# Reshaping a Helical Minibinder Against a NusG Family Protein

The target was a transcription termination/antitermination NusG family protein from Erysipelotrichaceae, possibly shown as a single domain. NusG proteins associate with RNA polymerase during transcription.

Target sequence: MNWYIVHVKSGKCQEIIDYLNTDQNIYAFLPKMEKWFSNSHIKEFQTSYMYPDYIFIRTSLNQEEFKMKYDDFFRSIRQMADLLEYDGMIALTSVEQMLLEKMFDNQDVIKHSTGHIVDSHLMINEGPLIGLEKRIKKIDRHKRVAILDCNIFGRIMKVPLEVISKS

The binder was an 84-residue helical minibinder.

Starting design: SKKEAELRALDTTYRGKARNIYYNYFVSGQKTIEALEKTGLSKAEQEKIYKKAEAIFDAIRDAQLKVLNKTFGKLFAEAREKYA

The modelled site lay mostly on target helices, including E15, I16, D18, Y19, N21 and T22, then F73 and the stretch from S76 to M80. Loop residues K12, D23 and Q24 sat at its edges. It therefore mixed greasy surface, acidic side chains and a few basic ones.

The binder's helix 1 supplied most of the contacts. F26 sat among E15, I16, Y19, F73, I77 and M80 of the target, while R15 and R19 worked around N21, T22 and Y70. From helix 2, E54 paired with the target's K12 and R61 with its E15.

Structures and outcomes alike were computed by a prediction model, and no experiment has confirmed them. Each mutant below was compared with the best design so far.

## 1. E37→A + R61→E

The effect of E37→A + R61→E on binding, judged against the best design so far, was predicted to be a large reduction, so the starting design stood. The binder's E37 had hydrogen-bonded to the target's Q79, and A37 made no lasting contact. R61 had formed a salt bridge with the target's E15; E61 paired with K143 instead, in a different overall pose. A likely factor is that a negative side chain cannot pair with acidic E15, but the two swaps were not separated.

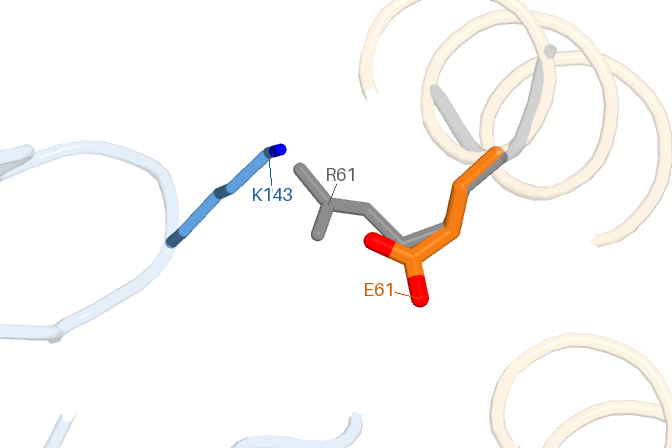
R61→E on the binder, with the old binder laid onto the new pose: old side chain gray, new one orange, target residue K143 blue. Dashes in these pictures mark polar contacts in a single prediction; the text follows the consensus of the predictions, so the two can differ.

## 2. R19→L + E54→Q

When R19→L + E54→Q was introduced into the best design so far, predicted binding was greatly weakened, and the mutant was dropped. R19, on helix 1, had packed on the target's Y19, T22 and Y70 and hydrogen-bonded to the latter two, despite lying near the like-charged K69. E54, on helix 2, had paired with K12. The model gave no dependable placement for the mutant, so its new contacts cannot be read. Leucine's loss of charge and hydrogen bonding may have hurt, though this pair alone cannot show it.

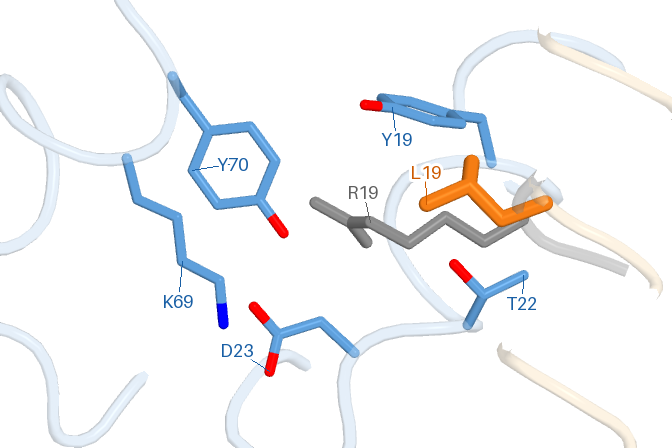
R19→L on the binder, laid onto the earlier design's pose, with target residues Y19, T22, D23, K69 and Y70.

## 3. R19→Y

Honestly, the R19→Y mutant looked like a big step backward in the predictions, and the starting design stayed in place. Tyrosine is aromatic and can hydrogen-bond, but it lacks arginine's positive charge. That loss may matter beside the target's Y19, T22 and Y70. Again the modelled pose was too uncertain to show what Y19 of the binder touched.

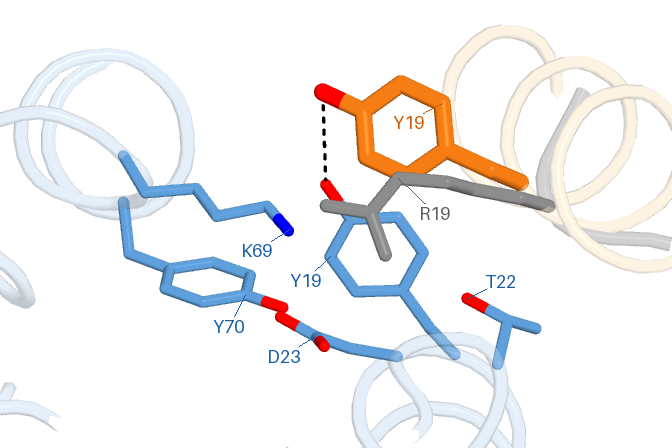
R19→Y on the binder, with target residues Y19, T22, D23, K69 and Y70.

## 4. E54→N

Computed E54→N vs. the best design so far; the outcome was flat for predicted binding, and the swap was not carried forward. E54 had both packed on the target's K12 and formed a salt bridge with it. The shorter, uncharged N54 kept a hydrogen bond to K12. That remaining polar contact may have offset the lost charge pairing.

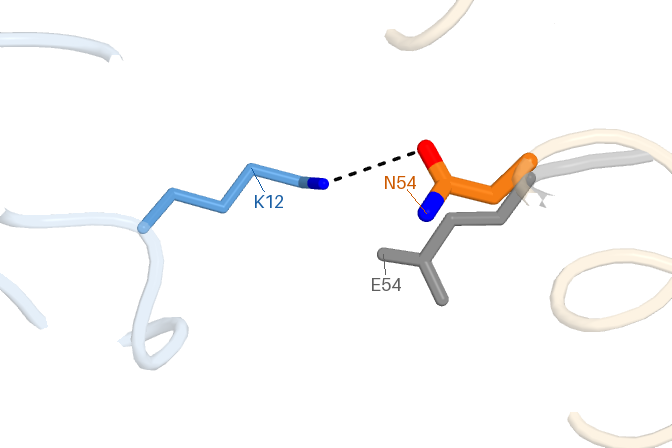
E54→N on the binder, with target residue K12.

## 5. R15→K

Mutation: R15→K; the predicted binding call was weakened relative to the best design so far, which stayed unchanged. R15, near the start of helix 1, had hydrogen-bonded to the backbone of the target's N21 and packed on T22 and Q24. K15 kept only the T22 packing. Elsewhere, the binder's E34 gained a salt bridge with the target's R78, while F26 lost its contact with Y19. Lysine preserves the charge but has fewer hydrogen-bonding groups, which may explain the loss.

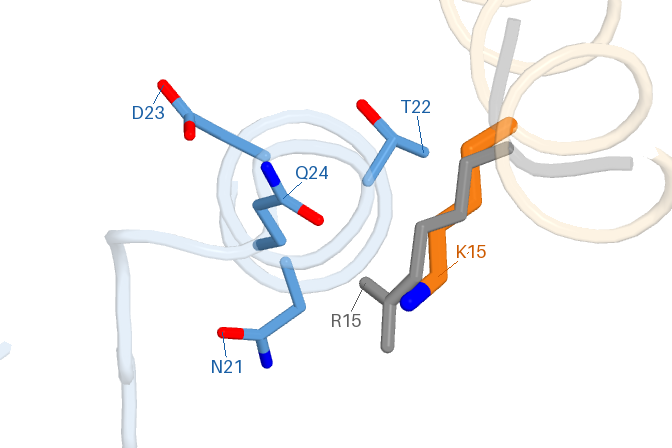
R15→K on the binder, with target residues N21, T22, D23 and Q24.

## 6. R19→L

Given R19→L, the variant was expected to fall far short of the best design so far, and it was set aside. This mutant tested leucine at position 19 without any change at E54. The swap alone was thus enough for a large predicted loss, consistent with a need for a charged, polar side chain here. No reliable pose emerged, so the replacement contacts remain unknown.

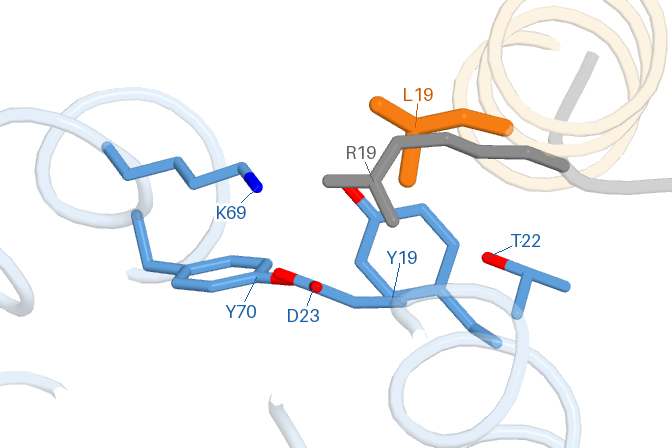
R19→L on the binder, with target residues Y19, T22, D23, K69 and Y70.

## 7. A18→Q

The effect of A18→Q on binding, judged against the best design so far, was predicted to be a reduction, and the swap was not kept. A18, on helix 1, had only grazed the target's T22; the larger Q18 packed against it. The binder's E34 also gained a salt bridge with R78, but R19 lost its packing on Y70. The local gain did not pay off, possibly because the bulkier side chain disturbed its neighbor R19.

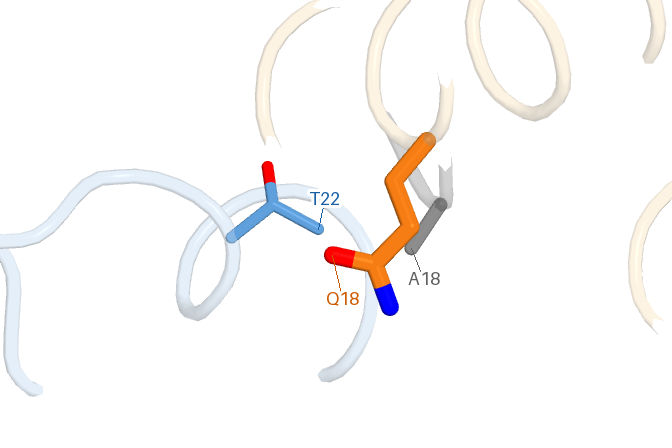
A18→Q on the binder, with target residue T22.

## 8. A18→V

When A18→V was introduced into the best design so far, predicted binding was left about the same, so the starting design still stood. V18, like Q18, packed on the target's T22. The binder's Y22 also gained contact with E15, Q30 with I77, and E34 a salt bridge with R78. The contacts do not explain why these additions brought no net gain.

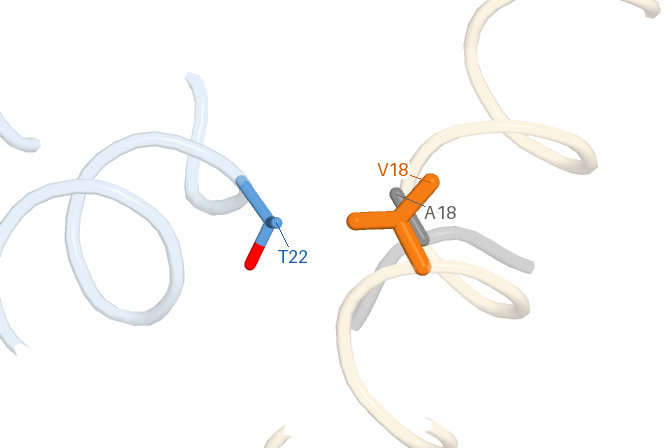
A18→V on the binder, with target residue T22.

## 9. R19→I + Q30→M

Honestly, the R19→I + Q30→M mutant looked like a big step backward in the predictions, and it was not carried forward. Isoleucine removed the charge at position 19, and methionine replaced an amide that had packed on the target's S76. Losing polarity at both positions may have been costly, but the pair does not divide the blame. The modelled placement was also too unsure to reveal new contacts.

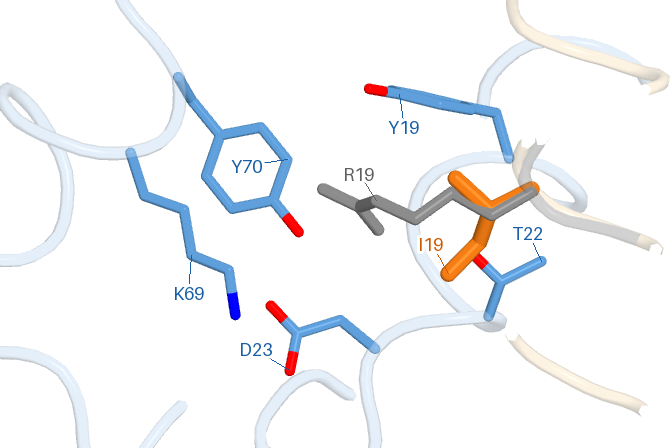
R19→I on the binder, laid onto the earlier design's pose, with target residues Y19, T22, D23, K69 and Y70.

## 10. G29→L + A44→E

Computed G29→L + A44→E vs. the best design so far; the outcome was positive for predicted binding, and this mutant became the new best. G29, on helix 1, had only brushed the target's M80, whereas L29 packed on it. Position 44, on helix 2, made no lasting target contact before or after. Added greasy surface against M80 is a plausible contributor, though A44→E was never tested alone.

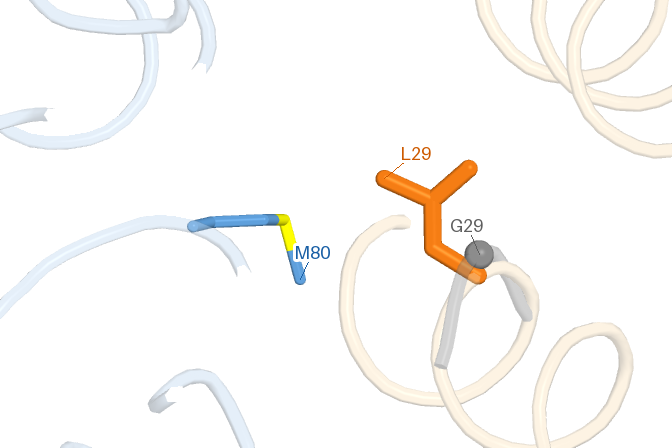
G29→L on the binder, with target residue M80.

## 11. Y25→R + E54→L

Mutation: Y25→R + E54→L; the predicted binding call was greatly weakened relative to the best design so far, which was retained. Y25 had packed on the target's E15 and hydrogen-bonded to K12, while E54 had paired with K12. Arginine would bring like charge toward K12, and leucine could not form a salt bridge with it. Either change might have hurt, but no trustworthy pose was available to check.

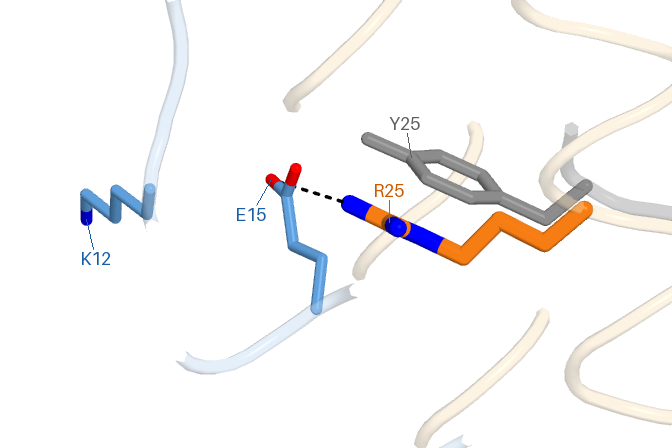
Y25→R on the binder, with target residues K12 and E15.

## 12. L29→I + R61→Q

Given L29→I + R61→Q, the variant was expected to fall short of the best design so far, and it was rejected. I29 still packed on the target's M80, but Q61 merely grazed E15, where R61 had made a salt bridge. The binder's Y22 lost a hydrogen bond to D18 while gaining T22 packing, and Q30 gained contact with S76. The missing charge pair is a reasonable suspect, though the swaps came together.

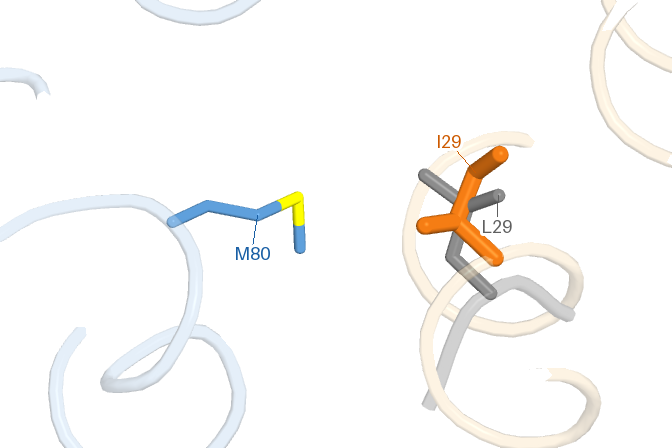
L29→I on the binder, with target residue M80.

## 13. Y22→S

The effect of Y22→S on binding, judged against the best design so far, was predicted to be about neutral, so the mutant was not adopted. Y22 had packed on the target's D18 and Y19 and hydrogen-bonded to D18. The much smaller S22 kept only the Y19 contact. Meanwhile, the binder's R61 moved its salt bridge from E15 to D18, which may have compensated for the lost tyrosine contacts.

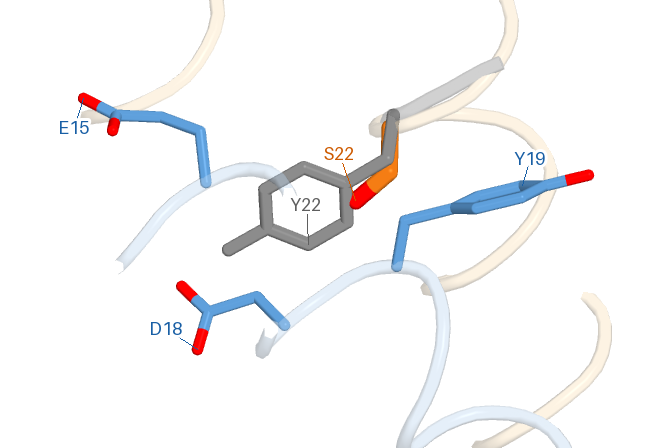
Y22→S on the binder, with target residues E15, D18 and Y19.

## 14. R15→Y + R19→A

When R15→Y + R19→A was introduced into the best design so far, predicted binding was weakened, and the swaps were discarded. Y15 kept packing on the target's T22 but lost Q24 and the hydrogen bond to N21's backbone. A19 kept only T22 packing, without R19's contacts to Y19 and Y70. New packing by the binder's Y22, Y23 and Q30 did not make up the difference. Removing two positive charges may have contributed, with neither swap isolated.

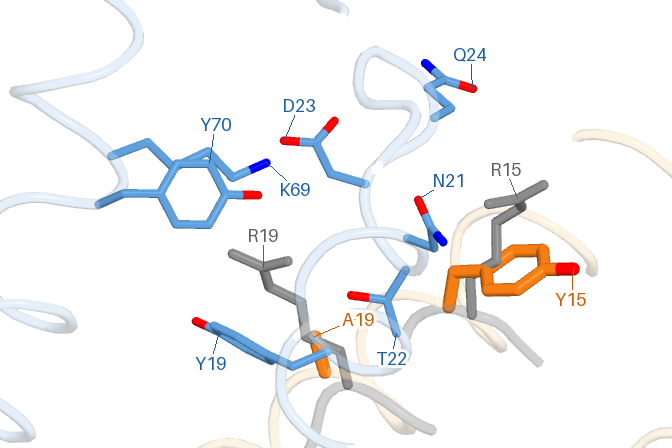
R15→Y and R19→A on the binder, with target residues Y19, N21, T22, D23, Q24, K69 and Y70.

## 15. R19→K

Honestly, the R19→K mutant looked like an improvement in the predictions, and it became the new best. K19 still packed on the target's Y19, T22 and Y70 and kept hydrogen bonds to T22 and Y70, losing only the one to Y19. The binder's Y23 gained packing on F73, and Q30 on S76. Lysine retains a long, positive side chain, which may explain why it was tolerated; the contacts do not settle why it beat arginine.

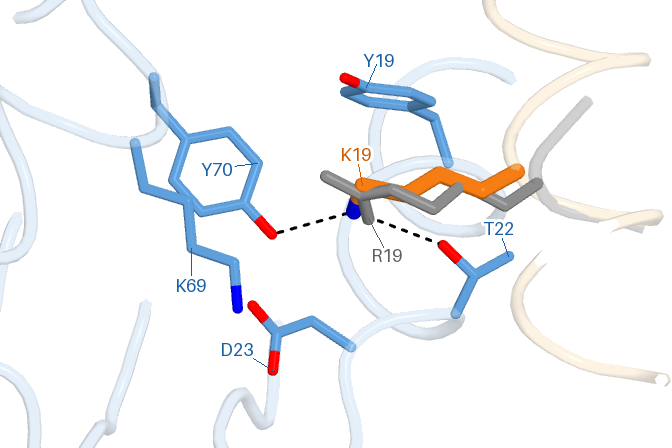
R19→K on the binder, with target residues Y19, T22, D23, K69 and Y70.

## 16. F26→L + V27→I

Computed F26→L + V27→I vs. the best design so far; the outcome was positive for predicted binding, and both swaps were carried forward. L26 kept packing on the target's E15, I16 and F73 and gained Y19, while losing I77 and M80. I27 grazed S76 and I77, where V27 had made no lasting contact. The binder's L29 reached K12, and Q30 packed on I77 and hydrogen-bonded to Q79's backbone. K19 lost its hydrogen bonds and Y70 packing. A better fit among greasy side chains may have outweighed that, but the two swaps cannot be ranked.

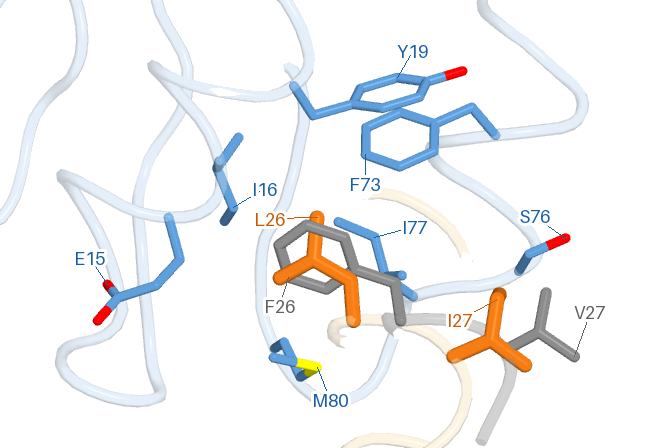
F26→L and V27→I on the binder, with target residues E15, I16, Y19, F73, S76, I77 and M80.

## The finished design

That last mutant was the overall best, with predicted binding far better than the starting design's. It carried R19→K, F26→L, V27→I, G29→L and A44→E.

Final design: SKKEAELRALDTTYRGKAKNIYYNYLISLQKTIEALEKTGLSKEEQEKIYKKAEAIFDAIRDAQLKVLNKTFGKLFAEAREKYA

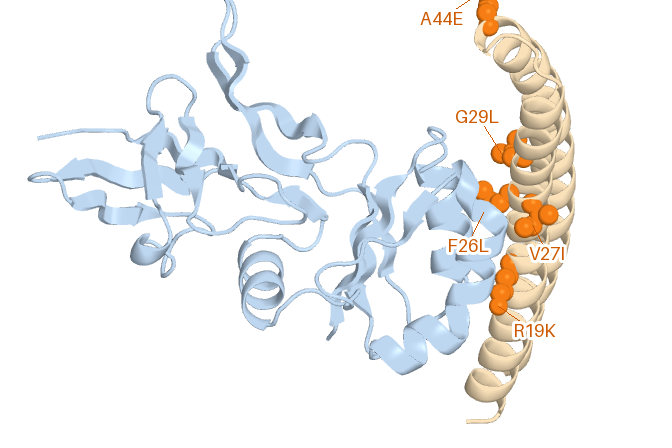
The whole final complex, with the target pale blue, the binder pale orange, and side chains that differ from the start shown as orange spheres.

## What this target wants from a binder

The predictions favor a helix 1 with a greasy center and polar or charged surroundings. Leucine at positions 26 and 29 suits the target's I16, Y19, F73 and M80, although both arrived alongside other swaps. Q30 is worth keeping for its contacts with I77 and Q79.

Position 19 favors a long, positive side chain: lysine did best, while leucine and tyrosine alone did far worse. Its individual hydrogen bonds seem less essential, since the final design lost them. Position 15 favors arginine over lysine, near N21 and Q24. Position 18 accepts valine but not glutamine, and position 22 tolerates even serine, so extra contact at either is no guarantee of gain.

On helix 2, the predictions favor keeping R61 opposite the acidic E15, though both replacements were tested only in pairs. Position 54 should offer K12 a polar partner; glutamate and asparagine came out about equal. Above all, avoid uncharged side chains at position 19, and be wary of reversing charge at 61 or placing arginine at 25, where the evidence comes only from combined swaps.